Researcher: The target is bacterial 2-C-methyl-D-erythritol 2,4-cyclodiphosphate synthase.

Target sequence: MRVGIGFDAHRFTPGRPLVLGGVTIPYPLGLAGHSDADVILHALIDALLGAAAAGDIGRYFPPGEERYKGISSLKLLEKTKAILDERGYRVVNVDAVVVLEEPWLSNYRDEMREKIATVLSMDIEEVSIKAKTTEGLGFTGRKEGIAAYSVALLEKVDGGN

Starting nanobody sequence: EVQLVESGGGVVQPGRSLRLSCAASGFTISSYIMSWVRQAPGKGLEWIGDILTVGNTNYNPSLKSLVTISRDDSTNTLYLQMNSLRAEDTAIYYCAKEDAPPLWQFDLWGKGTLVTVSS

A model of the two together, with the target as the first chain:
Amino acid sequence: MRVGIGFDAHRFTPGRPLVLGGVTIPYPLGLAGHSDADVILHALIDALLGAAAAGDIGRYFPPGEERYKGISSLKLLEKTKAILDERGYRVVNVDAVVVLEEPWLSNYRDEMREKIATVLSMDIEEVSIKAKTTEGLGFTGRKEGIAAYSVALLEKVDGGN
Amino acid sequence: EVQLVESGGGVVQPGRSLRLSCAASGFTISSYIMSWVRQAPGKGLEWIGDILTVGNTNYNPSLKSLVTISRDDSTNTLYLQMNSLRAEDTAIYYCAKEDAPPLWQFDLWGKGTLVTVSS
């Protein structure tokens, strides 16, 4: 069993859709970044790569490359799954906390869990996503951006099944 | 044998629609990211879009309103629907299978199907 942790934060910006956990959410602002800036999936990718001791998201998907501009973070997650498969890991469970004041995410969490579970070949019951405020403290409390943490647990599957 | 075979190309009039097919054999297309790419005469490759294993589609922003990618897992076939065709859409259209990082690395290509948009 191997554990990894990931963290990511992105600032709000006008003129972009808000994408979290692979789901486009109705909101006047999106998140800034070279990809679709899905802070949940970015934190999750770092957690997965960290659990495999394979580096971080920037090692595999450098932000300065034009071909990654606007790219879906679900595509990055699928590529991460392929890295884990090549190294003989399966994903046991994942847990994420997204920190934001708004928008309200409760109606979207199950769809996020379904997309993540499908990509990572997991049962939806092995994927947890929680939303929290900071009660007005810090950059998320001032609605300047969104932050996310994720934890992932892997197990080795080669040689024994 | 592992292969991709495009079909449905030909000569079409401007303003018409066309659906291209890509039949896969030797592997399951729903297990991989599948892309459509085109090459106009004398030009480089232009990525049209892809479909992820989860079923979400992504498109080149310049083509987003003109194309739709879908797949039929029961026939192991990828589709590209193109609408409101213009002369600049004249190209060889390829389907391709993506592999692991780096992104945009295609490890299997079809031979392509020619679309000519001409009056």
């Amino acid at each position: 069993m191997r554990v990894g942790i990931g963290f990511d934060a992105h600032r709000f910006t006008p003129g972009r859709p808000l994408v979290l956990g692979g789901v486009t959410i109705p909101y006047p602002l999106g998140l800034a970044g070279h990809s679709d800036a899905d802070v949940i999936l970015h934190a999750l990718i770092d957690a997965l790569l960290g659990a495999a001791a394979a580096g971080d998201i920037g090692r595999y998907f450098p932000p300065g490359e034009e071909r990654y501009k606007g790219i879906s973070s679900l595509k990055l997650l699928e590529k991460t799954k392929a890295i884990l498969d090549e190294r003989g890991y399966r994903v046991v469970n994942v847990d994420a906390v997204v920190v934001l004041e708004e928008p309200w995410l409760s109606n979207y969490r199950d769809e996020m869990r379904e997309k993540i579970a499908t990509v990572l070949s997991m049962d939806i019951e092995e994927v947890s996503i929680k939303a929290k405020t900071t009660e007005g403290l810090g950059f998320t409390g001032r609605k300047e951006g969104i932050a996310a943490y994720s934890v992932a647990l892997l197990e080795k599957v080669d040689g024994g099944n | 044998e592992v292969q991709l075979v495009e079909s449905g190309g030909g000569v079409v009039q401007p303003g018409r629609s066309l659906r291209l097919s890509c039949a896969a054999s030797g592997f399951t297309i729903s297990s991989y990211i599948m892309s459509w790419v085109r090459q106009a005469p004398g030009k480089g490759l232009e990525w049209i879009g892809d479909i992820l294993t989860v079923g979400n589609t992504n498109y080149n922003p310049s083509l987003k309103s003109l194309v739709t990618i879908s797949r039929d897992d029961s026939t192991n076939t990828l589709y590209l629907q193109m609408n409101s065709l213009r002369a600049e859409d004249t190209a060889i259209y390829y389907c391709a299978k993506e592999d692991a990082p780096p992104l945009w690395q295609f490890d299997l290509w079809g031979k392509g199907t020619l679309v000519t948009v001409s009056s």

Modeller: All structures and binding effects here are computed, and would need experiments to confirm them.

Researcher: With each chain numbered sequentially, the first trial is D99W in the binder's CDR3. Does it leave binding unchanged?

Modeller: No, predicted binding goes down. Asp99 makes a backbone hydrogen bond to the target's Lys79, and the tryptophan variant cannot be placed reliably. The bulky ring may disturb the loop. The starting design remains the parent, the best so far.

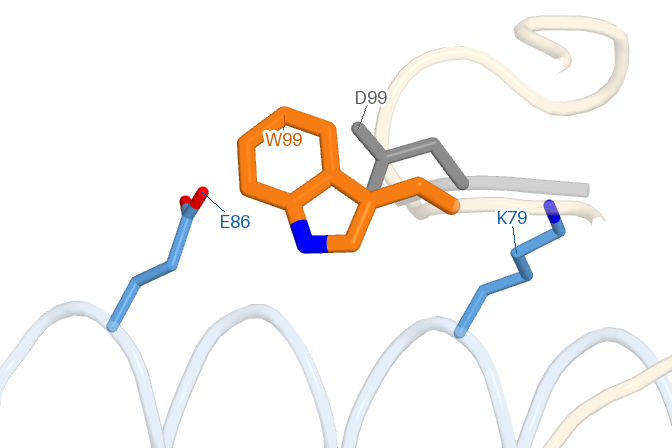
D99W, with the old side chain in gray, the new one in orange, and target residues Lys79 and Glu86 in blue. In every panel, a dashed line is a polar contact in that particular model; the description keeps to bonds found in a majority of the models.

Researcher: Relative to the parent, is V54F in CDR2 a tighter or a looser binder?

Modeller: Much looser, by prediction, so valine stays. Val54 rests against the target's Thr118 and Val119 while its backbone bonds to Glu78. Phenylalanine gives no dependable pose, which suggests there is too little room for a ring.

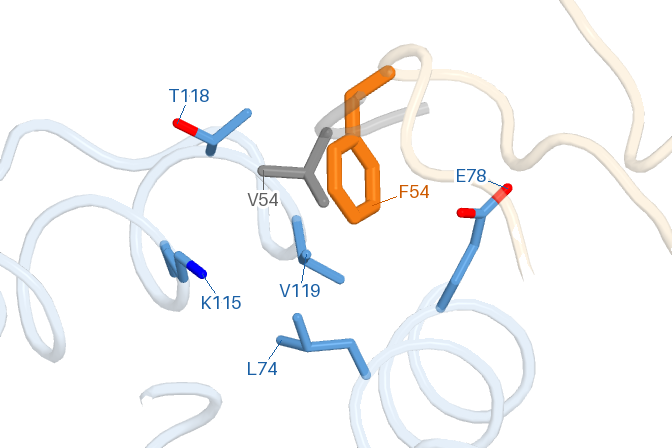
V54F beside target residues Leu74, Glu78, Lys115, Thr118 and Val119.

Researcher: Is the A100K version a better binder than the parent?

Modeller: No, it is predicted to be poorer and is dropped. Ala100 in CDR3 only grazes the target's Lys79 and Ala82. The variant's placement is uncertain, but a new positive charge near Lys79 could be repelled.

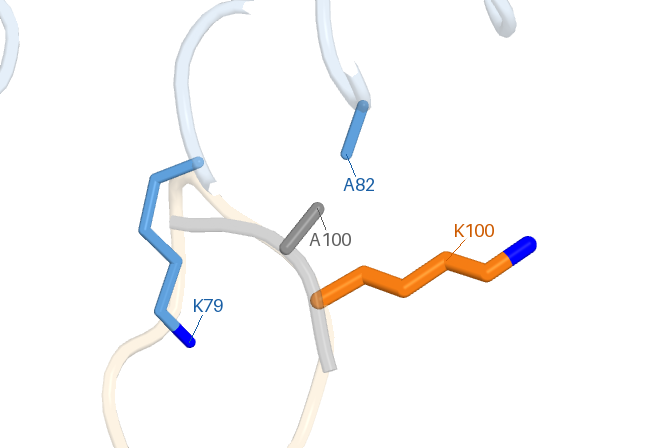
A100K with target residues Lys79 and Ala82.

Researcher: What is the expected affinity change for W104L?

Modeller: None to speak of. Trp104 in CDR3 lies against the target's Arg67 and Ile71, whereas leucine meets Tyr68, and binder Glu98 gains packing on target Lys79. The contacts gained seem to offset those lost. The parent keeps tryptophan.

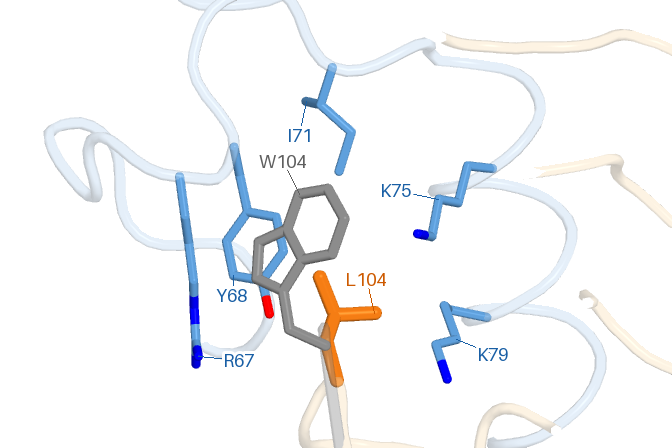
W104L among target residues Arg67, Tyr68, Ile71, Lys75 and Lys79.

Researcher: Does D99G favour binding or disfavour it?

Modeller: The prediction disfavours it, and aspartate stays. No clear pose emerges to show whether the backbone bond to target Lys79 survives. Since both glycine and tryptophan do worse, the aspartate side chain may help through its charge or by shaping the loop.

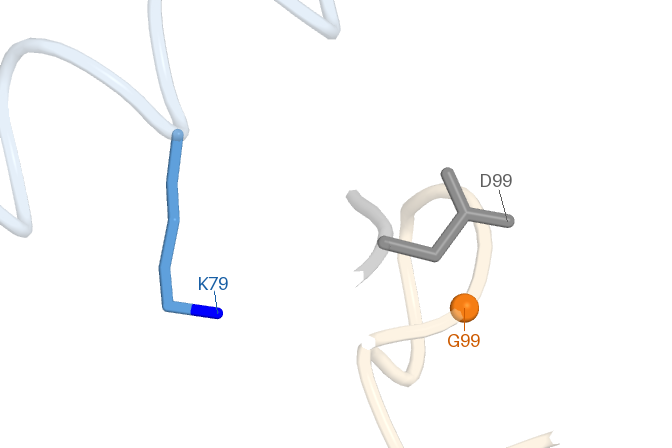
D99G next to target residue Lys79.

Researcher: Is the binder improved by N58E?

Modeller: It appears not; predicted binding is about the same, and the swap is not kept. Asn58 in CDR2 brushes the target's Ser72, while glutamate packs against Ser72 and Lys75. Despite the opposite charges, it forms no salt bridge with that lysine.

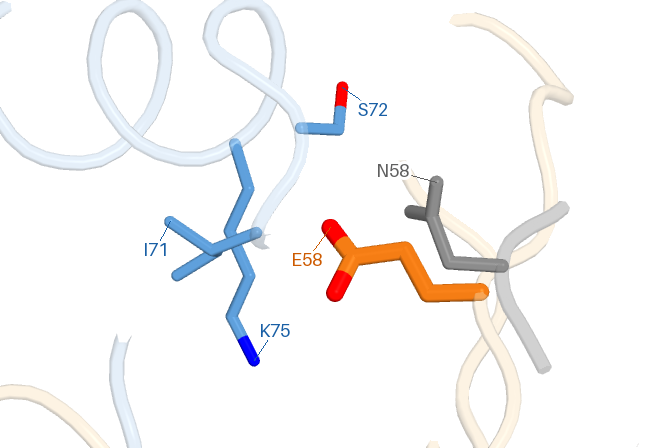
N58E with target residues Ile71, Ser72 and Lys75.

Researcher: Does V54Y leave binding unchanged?

Modeller: No, modelled binding falls sharply, so valine stays. Its fit against the target's Thr118 and Val119 gives way to an unresolved pose. Tyrosine fares like phenylalanine despite its hydroxyl, pointing to bulk as the likely problem.

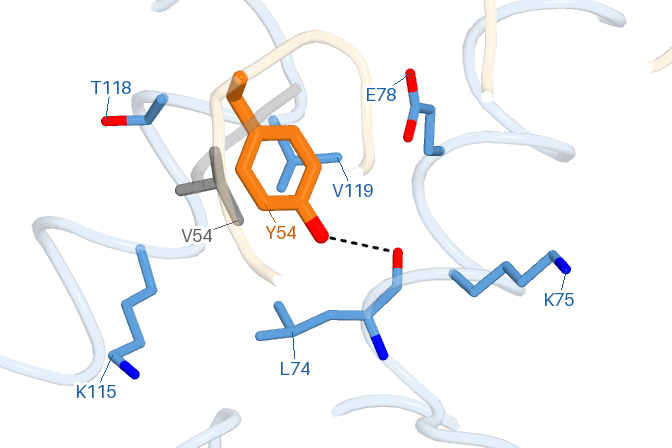
V54Y near target residues Leu74, Glu78, Thr118 and Val119.

Researcher: Does L52N bind more tightly or more loosely than the parent?

Modeller: Far more loosely in the prediction, and it is discarded. Leu52 in CDR2 sits against the target's Leu74 and Lys75. The variant has no trustworthy pose, but a short polar amide is probably a poor partner for a leucine and the hydrocarbon stem of a lysine.

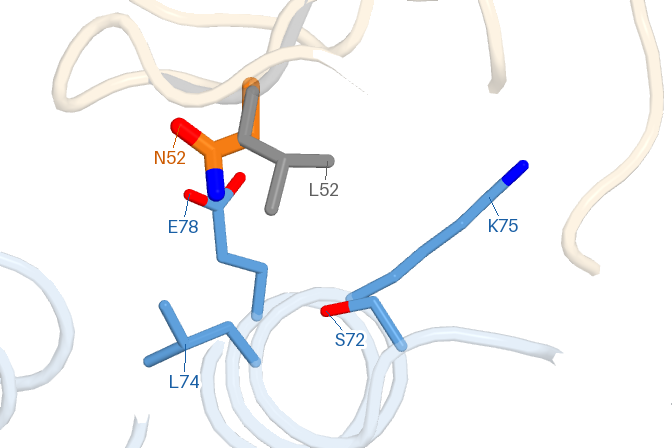
L52N laid onto the earlier design's pose, with target residues Ser72, Leu74, Lys75 and Glu78.

Researcher: Is the P101T version better than the parent?

Modeller: Yes, it is the better predicted binder and becomes the parent. Pro101 in CDR3 packs against target Ile83; threonine instead makes a backbone hydrogen bond to target Lys79, and binder Pro102 takes over the Ile83 contact. Binder Val54 also reaches target Lys115, and binder Asn58 bonds to the backbone of target Ser72. Removing proline's rigid ring may let the loop settle differently.

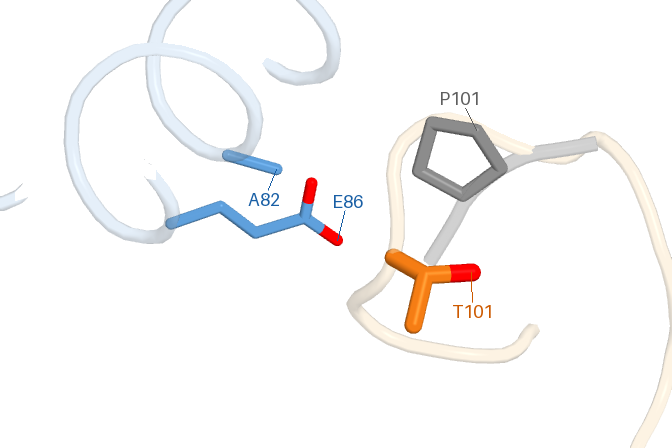
P101T, with the old binder laid onto the new pose, beside target residues Ala82 and Glu86.

Researcher: What affinity change is expected for T53M?

Modeller: A predicted decrease, so threonine stays in this CDR2 position. Both residues pack against the target's Glu78 and bond to it through the backbone, but methionine lacks the hydroxyl for threonine's side-chain hydrogen bond. Next door, binder Val54 loses its backbone bond to Glu78 and its contact with target Val119, perhaps displaced by the longer side chain.

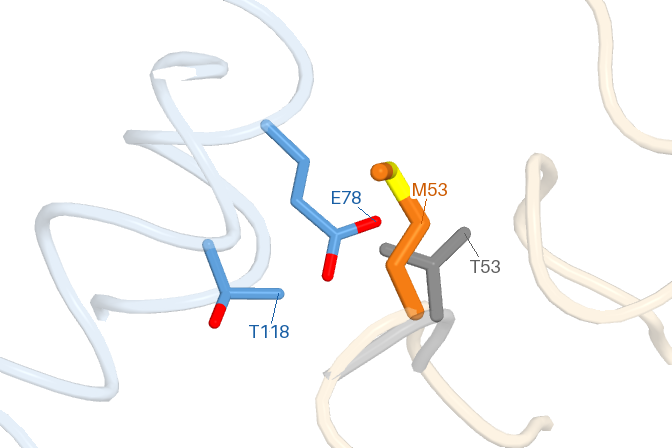
T53M with target residues Glu78 and Thr118.

Researcher: Does D50I favour or disfavour binding?

Modeller: It strongly disfavours predicted binding and is dropped. Asp50 in CDR2 forms a salt bridge with the target's Lys75. The variant cannot be positioned with confidence, but isoleucine has no charge to offer, which probably leaves that lysine less well compensated.

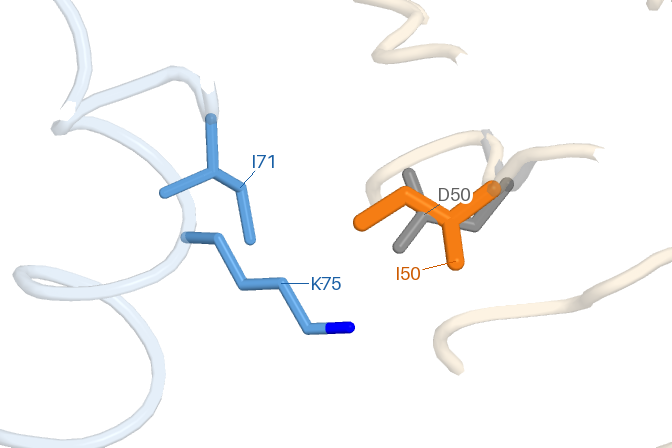
D50I laid onto the earlier design's pose, with target residues Ile71 and Lys75.

Researcher: Is the binder improved by W104Y?

Modeller: It appears so from the prediction, and tyrosine is carried forward. In this parent Trp104 touches the target's Arg67, Tyr68, Ile71 and Lys75; tyrosine keeps Tyr68 and Ile71. The smaller ring may let CDR3 reseat. Binder Thr101 now bonds to target Glu86, the backbone bond to target Lys79 passes from Thr101 to binder Pro102, and binder Leu103 gains target Phe61. In exchange, Pro102 leaves target Ile83 and binder Asn58 loses its bond to target Ser72.

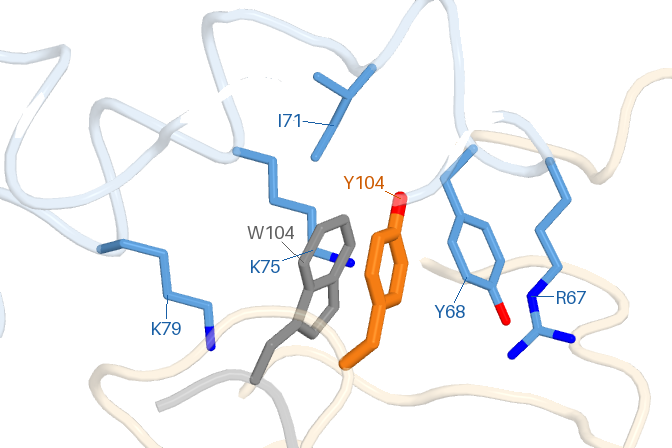
W104Y among target residues Arg67, Tyr68, Ile71, Lys75 and Lys79.

Researcher: Does L103E leave binding unchanged?

Modeller: No, computed binding drops steeply, so leucine stays. Leu103 in CDR3 nestles among the target's Phe61, Ile71, Lys75, Leu76 and Lys79, while glutamate merely skims Arg67. The hydrogen bonds from binder Thr101 and Pro102 go too, and new contacts from binder Asn58 and Tyr104 do not compensate. Burying a charge in this greasy patch is probably too costly, even with lysines nearby.

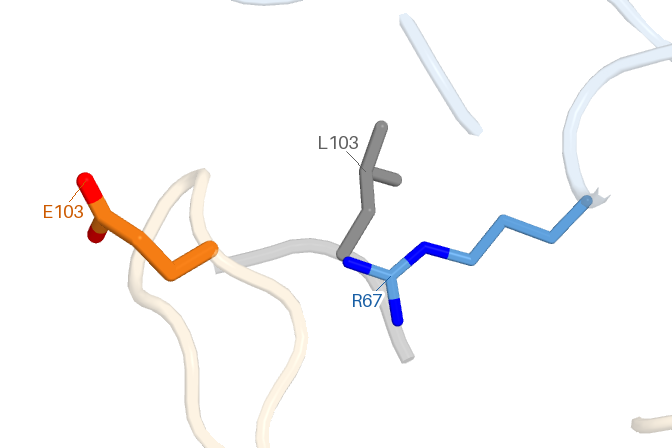
L103E, with the old binder laid onto the new pose, beside target residue Arg67.

Researcher: Is D50V a tighter or a looser binder than the parent?

Modeller: Much looser, as modelled, and it is not kept. Valine gives up the salt bridge to target Lys75 and finds no stable contact, although binder Ile33 gains packing on target Glu78. Together with D50I, this suggests that nonpolar bulk cannot replace the charge pair.

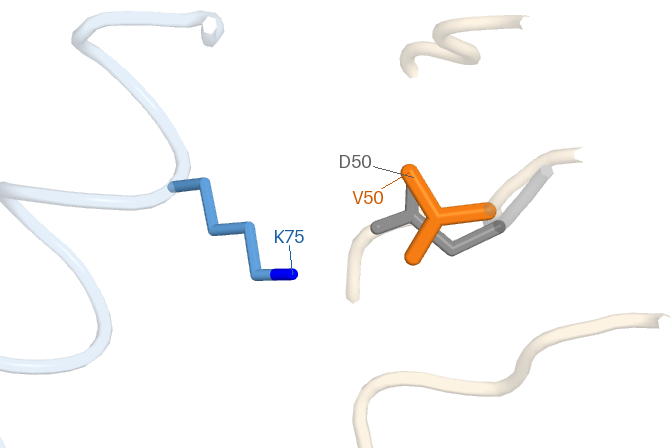
D50V next to target residue Lys75.

Researcher: Does P102K make a better binder than the parent?

Modeller: Yes, predicted binding improves, making this the new parent. Proline and lysine both bond through the CDR3 backbone to the target's Lys79. Binder Thr101 trades its hydrogen bond to target Glu86 for packing on Ala82. The lysine side chain gains no partner, so the contacts do not clearly explain the improvement.

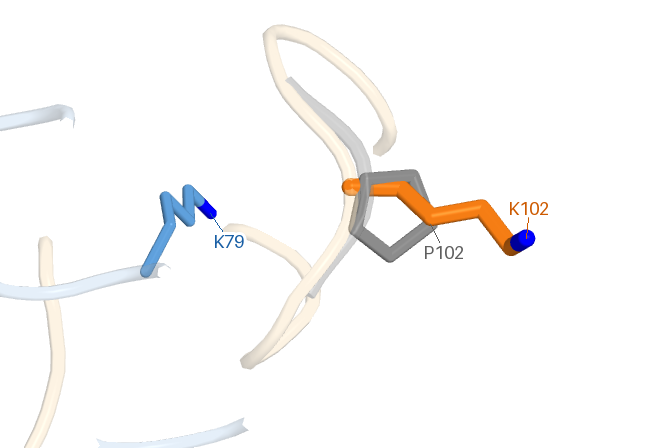
P102K with target residue Lys79.

Researcher: What is the expected affinity change for I33Q?

Modeller: A predicted increase, and the swap joins the parent. Ile33 in CDR1 simply packs against the target's Lys75. Glutamine keeps that contact and adds hydrogen bonds to the Lys75 backbone and to the side chains of target Lys75, Glu78 and Lys79. An amide both donates and accepts hydrogen bonds, which likely suits this helix face of mixed charge.

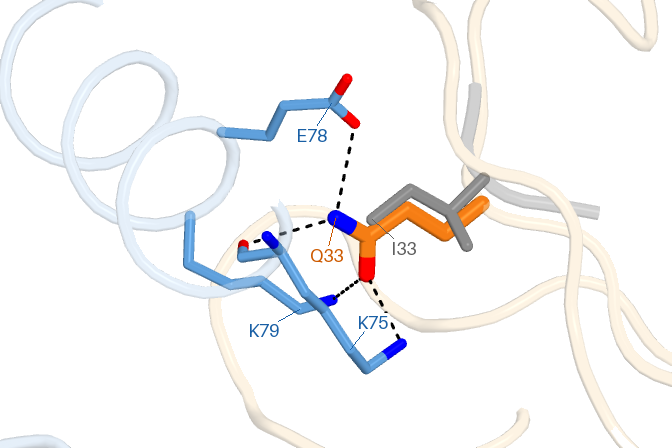
I33Q beside target residues Lys75, Glu78 and Lys79.

Researcher: Does L103Q favour binding or disfavour it?

Modeller: It heavily disfavours modelled binding, so leucine stays. Leu103 here packs against the target's Phe61, Tyr68, Ile71, Lys75, Leu76 and Lys79, a patch that glutamine hardly reaches. Binder Tyr104 loses target Ile71, and new packing by the framework's Trp47 on target Arg67, Tyr68 and Ile71 is no rescue. Since neutral glutamine suffers as glutamate does, lost hydrophobic packing is the likely common cause.

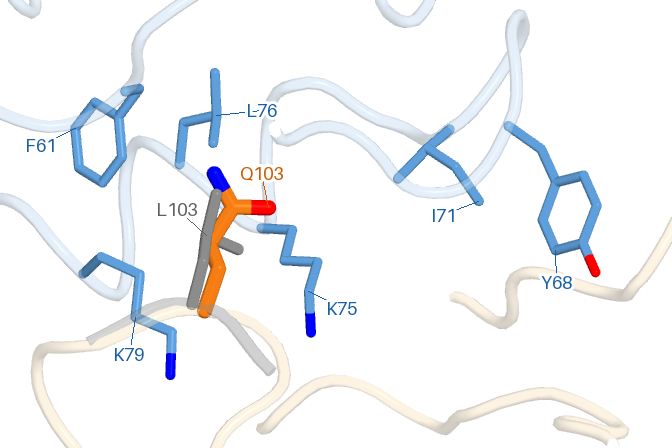
L103Q among target residues Phe61, Tyr68, Ile71, Lys75, Leu76 and Lys79.

Researcher: Is the binder improved by Y104F?

Modeller: It appears not; predicted binding is on par, and the parent keeps tyrosine. Phenylalanine retains the target's Tyr68, Ile71 and Lys75 and adds Arg67, while binder Asn58 gains contact with target Ile71 and a bond to the Ser72 backbone. The tyrosine hydroxyl seems dispensable.

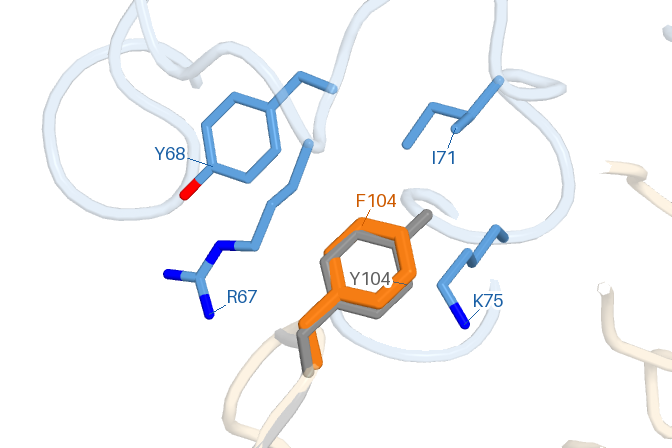
Y104F with target residues Arg67, Tyr68, Ile71 and Lys75.

Researcher: Which design is best overall?

Modeller: The one carrying I33Q, P101T, P102K and W104Y. It is predicted to bind far better than the start, with a confidently modelled interface.

Final sequence: EVQLVESGGGVVQPGRSLRLSCAASGFTISSYQMSWVRQAPGKGLEWIGDILTVGNTNYNPSLKSLVTISRDDSTNTLYLQMNSLRAEDTAIYYCAKEDATKLYQFDLWGKGTLVTVSS

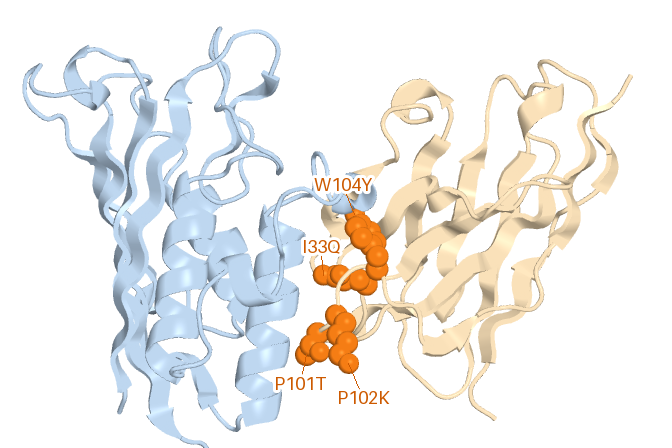
The whole final complex, with the target in pale blue, the binder in pale orange, and side chains that differ from the start as orange spheres.

Researcher: What does this target want from a binder?

Modeller: The predictions favour polar partners for the target's Lys75, Glu78 and Lys79, flanked by well-fitted hydrophobic packing. On the binder, that means acidic Asp50 and Glu98 for the lysines, a hydroxyl at 53 for the glutamate, and an amide at 33 reaching across them. The packing comes from leucine at 52, compact valine at 54, and leucine at 103 in the patch around target Phe61 and Leu76.

Elsewhere in CDR3, they favour aspartate at 99, threonine and lysine over the prolines at 101 and 102, and a single aromatic ring at 104. They argue against nonpolar replacements at 50, polar ones at 52 or 103, methionine at 53, aromatic rings at 54, glycine or tryptophan at 99, and lysine at 100.